Mutating a minibinder against N-acetylglucosamine-induced protein 1

The target is N-acetylglucosamine-induced protein 1 from Saccharomycetales.

Target sequence: MTASKYADHEFTWPEIQHIIRTNQLEVFARSKAQIEKYHSFKDTLNSKGTTVFKHLVVNSLHWCTAEEVAGIPDSQVTIAQSGAGLFQCASDLKIIRNDFPYYFADNITHLCVWSKRPIESDPESDIGDISEETRAVVETYIRDKFVDQLGIPRERLAWFRNWESLQSVKEISHIHVLIKDMSSEQLEQALASPM

Starting binder: MTEKEIEERILFFKLLFKLQEFGYDPIEPLSELSFKLGSEESMKILKEFYEKAKKKTSKPVKYNDFPVEDAKEIMKELEKLK

All structures and effects on binding described here come from computation, not experiment.

Variant 1. Mutating binder isoleucine 10 to tyrosine, isoleucine 27 to threonine and phenylalanine 35 to methionine gives what is expected to be a far weaker binder. In the starting design, Ile10 on the first helix rests against target Ile19 and Gln24, loop residue Ile27 touches target Tyr6, and Phe35 makes no steady contact. The variant cannot be placed reliably, though crowding by tyrosine is one possible cause.

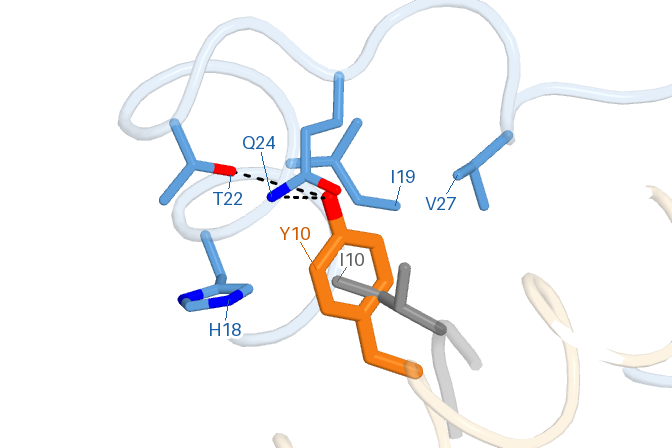
Binder isoleucine 10 to tyrosine near target Ile19, Gln24 and Val27, with the old side chain gray, the new one orange and target residues blue. Each close-up shows one of several predicted models, with close polar atoms joined by dashes; only those that persist from model to model count as bonds in the text.

Variant 2. With isoleucine 6 to asparagine and isoleucine 10 to phenylalanine, a far weaker binder is expected. Ile6 normally lies against Pro14, Glu15 and His18 of a target helix. No dependable pose emerges; polar asparagine may cover that surface poorly, or phenylalanine may be too bulky beside target Ile19.

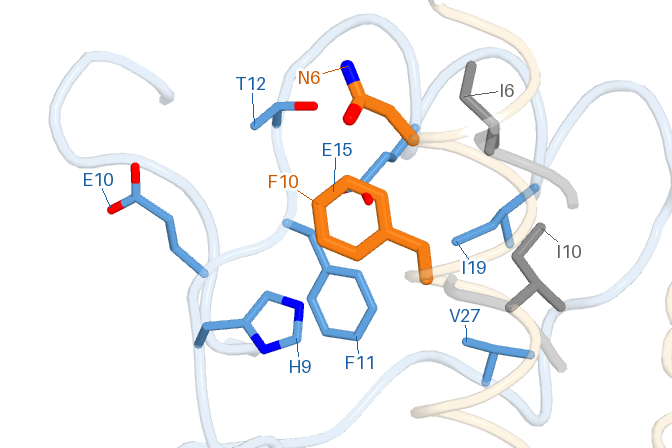
Isoleucine 6 to asparagine and isoleucine 10 to phenylalanine, overlaid on the earlier pose near target Glu15, Ile19 and Val27.

Variant 3. Arginine 9 to isoleucine plus glutamine 20 to histidine is expected to make a much weaker binder. Arg9 forms a salt bridge with target Glu15 and a hydrogen bond with target His9, while Gln20 hydrogen-bonds to the backbone of target Tyr6. The new arrangement is uncertain, but isoleucine can supply neither of arginine's polar interactions.

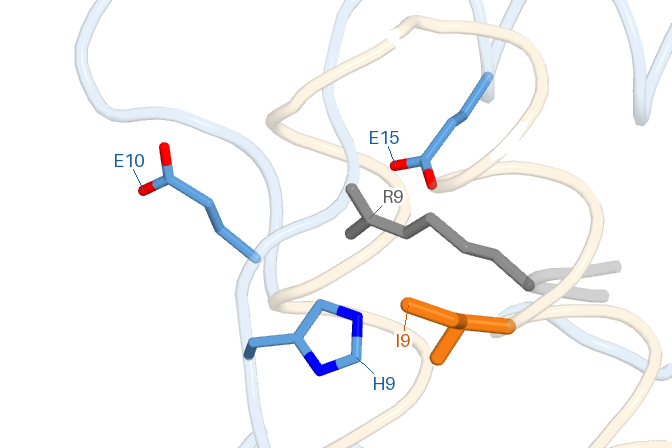
Arginine 9 to isoleucine, overlaid on the earlier pose near target His9, Glu10 and Glu15.

Variant 4. The binder carrying arginine 9 to leucine and phenylalanine 13 to asparagine is expected to be far weaker. Phe13 nestles among target Ala7, His9, Phe11 and Val27, a largely nonpolar patch that asparagine probably suits poorly. The charge facing target Glu15 also disappears, and no trustworthy pose is found.

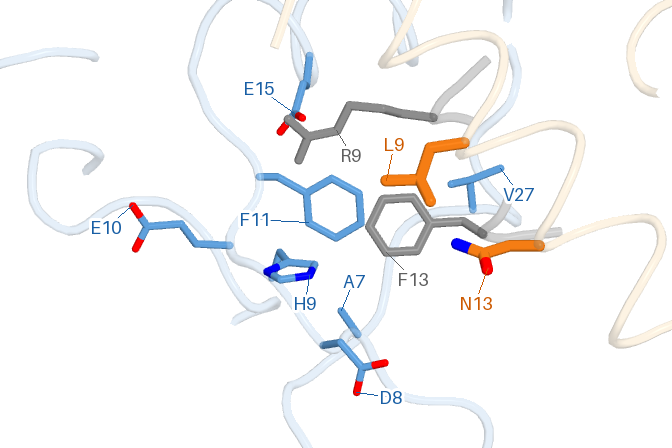
Arginine 9 to leucine and phenylalanine 13 to asparagine near target Phe11, Glu15 and Val27.

Variant 5. A much weaker binder is expected from arginine 9 to alanine with phenylalanine 13 to glycine. The modelled placement is unreliable. Both long side chains are stripped away, which presumably leaves target Glu15 unpaired and target Phe11 uncovered; glycine can also loosen a helix.

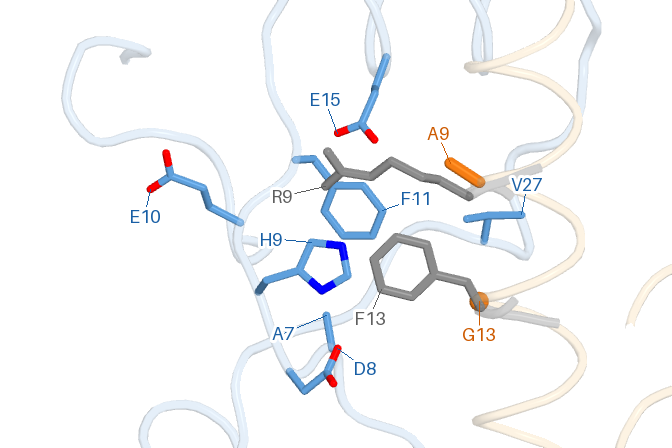
Arginine 9 to alanine and phenylalanine 13 to glycine, overlaid on the earlier pose near target Phe11, Glu15 and Val27.

Variant 6. Isoleucine 6 to serine, together with glutamate 7 to leucine, is expected to yield a weaker binder. Glu7 hydrogen-bonds to target His18 and Gln24, which a leucine side chain cannot do, and serine offers less packing surface than Ile6. Without a firm pose, either explanation is tentative.

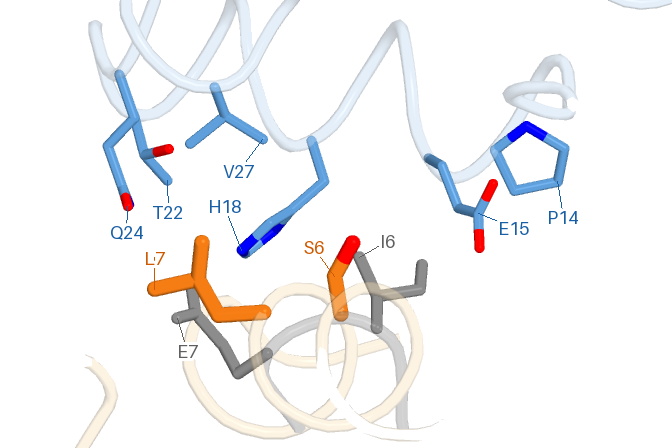
Isoleucine 6 to serine and glutamate 7 to leucine near target Pro14, His18 and Gln24.

Variant 7. Phenylalanine 13 to leucine and leucine 30 to isoleucine produce what is expected to be a stronger binder. Leu13 keeps the packing against target Ala7, Phe11 and Val27 but leaves target His9. Binder Arg9 now rests on that histidine, hydrogen-bonds to its backbone instead of its side chain, and gains a salt bridge with target Asp8. The smaller leucine may give arginine room, although position 30, which has no steady target contact, could contribute indirectly. Both mutations enter the running best.

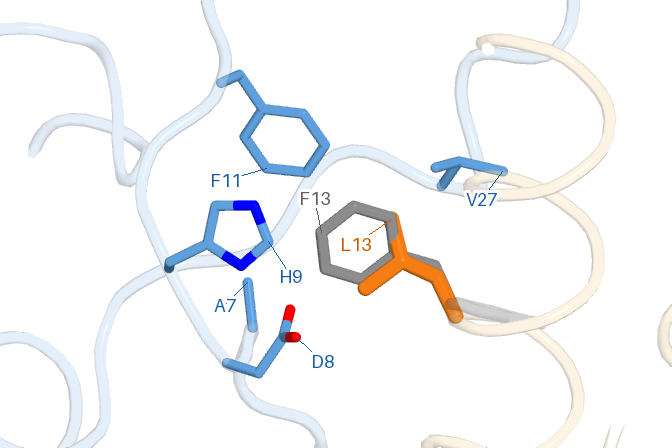
Phenylalanine 13 to leucine near target Ala7, His9, Phe11 and Val27.

Variant 8. Combining glutamate 3 to aspartate, arginine 9 to asparagine and glutamine 20 to glutamate is expected to leave a far weaker binder. In the running best, Glu3 pairs with target Arg21, and Arg9 with target Asp8 and Glu15. No reliable pose results. Asparagine cannot form those salt bridges, and glutamate lacks the amide hydrogens that Gln20 may donate to the target backbone.

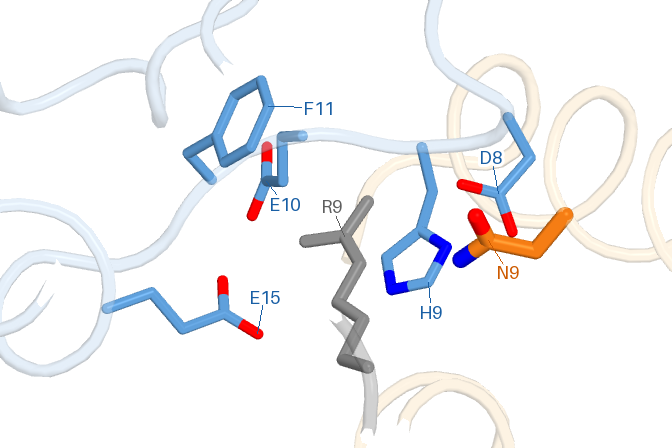
Arginine 9 to asparagine, overlaid on the earlier pose near target Asp8, His9 and Glu15.

Variant 9. For glutamate 3 to aspartate with arginine 9 to tyrosine, the expectation is a weaker binder. Asp3 retains the salt bridge to target Arg21 and adds a hydrogen bond to target His18. Tyr9 merely leans on target Glu15, without arginine's salt bridges or its hydrogen bonds to the backbone of target His9 and Glu10. Position 9 thus seems the likelier source of the loss.

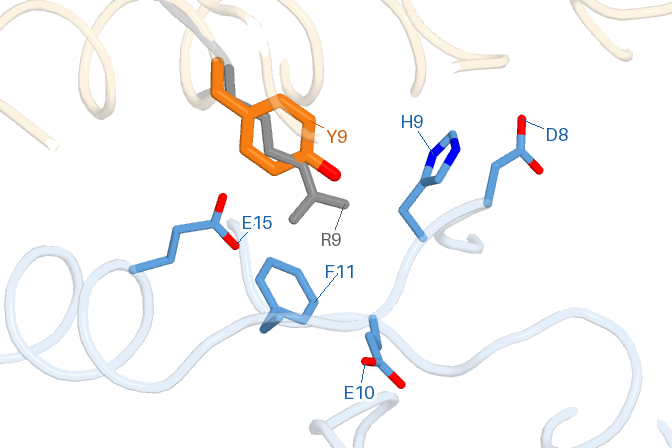
Arginine 9 to tyrosine near target Asp8, His9, Glu10 and Glu15.

Variant 10. The pair phenylalanine 17 to glutamine and glutamine 20 to asparagine is expected to give a weaker binder. Phe17 spans target Lys5, Val27 and Ala29, whereas Gln17 touches only Lys5. Asn20 also meets that lysine, giving up both packing and the backbone hydrogen bond at target Tyr6. Lost nonpolar surface and shorter reach could each matter.

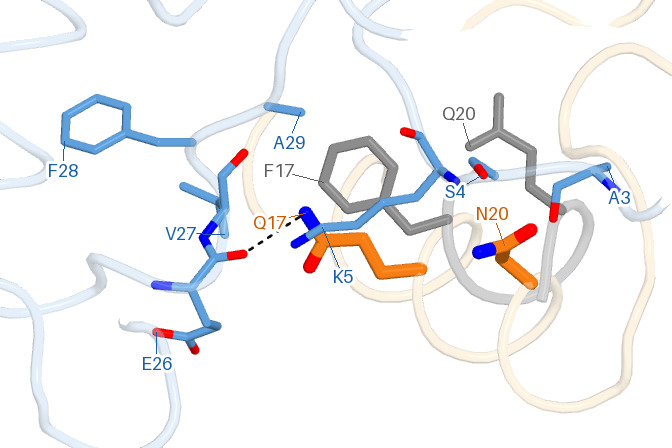
Phenylalanine 17 to glutamine and glutamine 20 to asparagine near target Lys5, Val27 and Ala29.

Variant 11. A far weaker binder is expected after glutamate 7 to asparagine, arginine 9 to glycine and isoleucine 10 to glutamine. The variant finds no convincing placement. Arginine's salt bridges are removed, a polar group replaces the isoleucine against target Ile19 and Val27, and asparagine may not reach target His18 and Gln24. These effects cannot be separated.

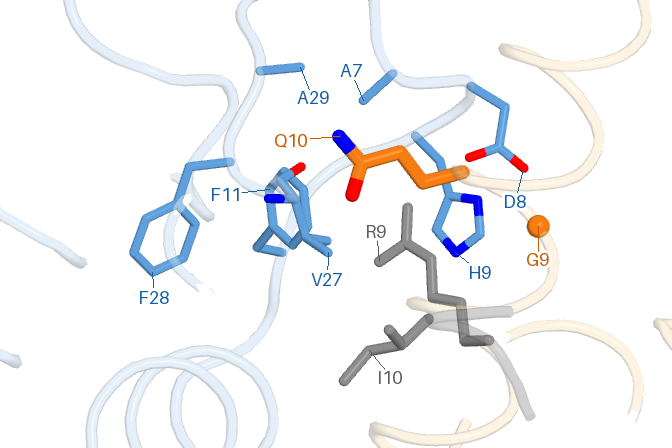
Arginine 9 to glycine and isoleucine 10 to glutamine, overlaid on the earlier pose near target Asp8, Phe11 and Val27.

Variant 12. Glutamate 3 to tyrosine alongside arginine 9 to asparagine is expected to make the binder much weaker. Both replacements are neutral, so the salt bridges to target Arg21, Asp8 and Glu15 cannot persist. That may explain why the pose is unresolved.

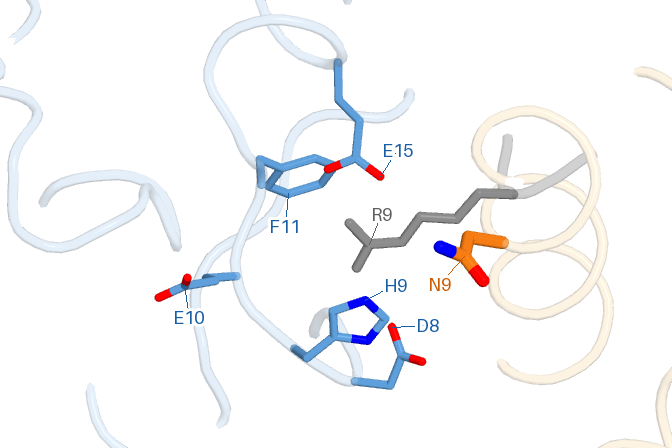
Arginine 9 to asparagine, overlaid on the earlier pose near target Asp8, Glu10 and Glu15.

Variant 13. With isoleucine 10 to leucine and lysine 14 to tyrosine, the design is expected to be a far weaker binder. Lys14 hydrogen-bonds to target Gln24, pairs with target Glu26 and touches target Val27. Tyrosine drops that charge, while leucine stays nonpolar but branches differently from isoleucine. The pose is too uncertain to show which matters.

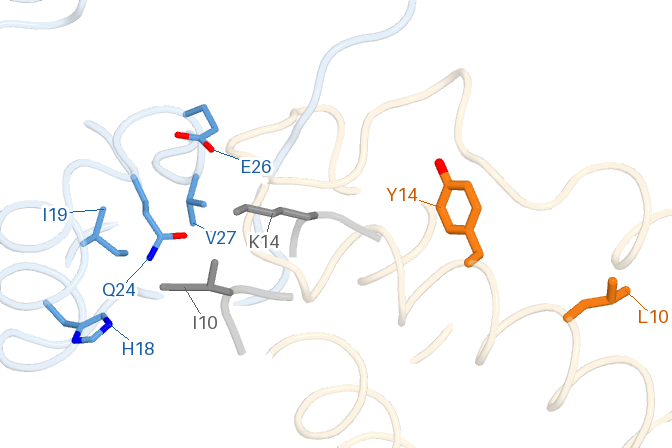
Isoleucine 10 to leucine and lysine 14 to tyrosine, overlaid on the earlier pose near target Ile19, Gln24 and Glu26.

Variant 14. Lysine 14 to arginine, leucine 33 to glycine and alanine 71 to valine are together expected to make a stronger binder. Arg14 preserves lysine's contacts and also lies against target Glu26, perhaps because its broad charged end fits there well. Positions 33 and 71, on other helices, make no steady target contact, so contacts cannot explain any part they play. All three mutations join the running best.

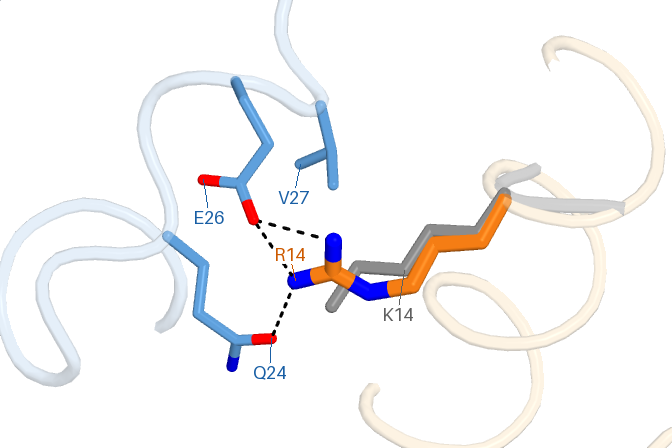
Lysine 14 to arginine near target Gln24, Glu26 and Val27.

Variant 15. A stronger binder is expected from leucine 13 to tyrosine with lysine 36 to phenylalanine. In the running best, Leu13 now touches only target Phe11. Tyr13 also covers target Ala7, His9 and Val27, and hydrogen-bonds to the His9 side chain and the backbone of His9 and Glu10. Binder Leu16 gains contact with target Ala7 and Asp8, and binder Phe17 with target Tyr6, while binder Arg9 releases target His9 and binder Met1 leaves target Glu15. A ring tipped with a hydroxyl plausibly suits this nonpolar patch and its polar rim, though Phe36, without steady target contact, may also contribute. Both mutations are kept.

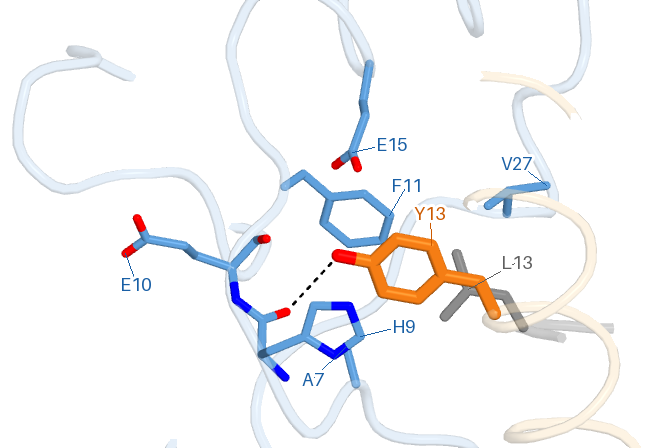
Leucine 13 to tyrosine near target His9, Glu10, Phe11 and Val27.

Variant 15 is the best design overall and is expected to be a far stronger binder than the start. It carries Tyr13, Arg14, Ile30, Gly33, Phe36 and Val71, and its interface is modelled with confidence.

Final binder: MTEKEIEERILFYRLLFKLQEFGYDPIEPISEGSFFLGSEESMKILKEFYEKAKKKTSKPVKYNDFPVEDVKEIMKELEKLK

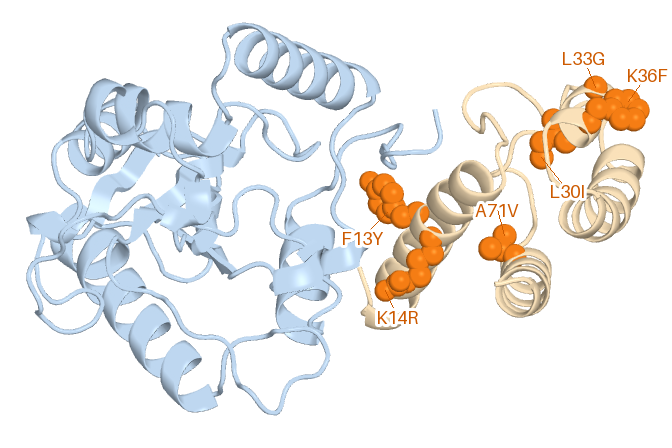
The final complex, with the target pale blue, the binder pale orange and side chains that differ from the start as orange spheres.

For this target, the predictions favor a binder whose first helix carries most of the interface. Its nonpolar contacts come from Ile6 against target Pro14 and His18, Ile10 against target Ile19 and Val27, and Phe17 against target Val27 and Ala29. Position 13 needs a sizeable hydrophobic side chain over target Phe11, with tyrosine adding hydrogen bonds to the adjoining loop.

Around this core, the predictions favor positive charge at 9 and 14, facing target Glu15 and Glu26, an acid at 3 facing target Arg21, and glutamate at 7 for target His18 and Gln24. Binder Gln20, Asp25 and Ile27 meet target Tyr6, while binder Leu16 and Tyr63 meet target Asp8.

The models argue against removing the charge at 9 or 14, replacing Ile10 or Gln20, and putting small or polar side chains at 6, 13 or 17. Because every variant combines mutations, these preferences are inferences, best supported at position 9, where every variant lacking arginine is predicted to bind more weakly.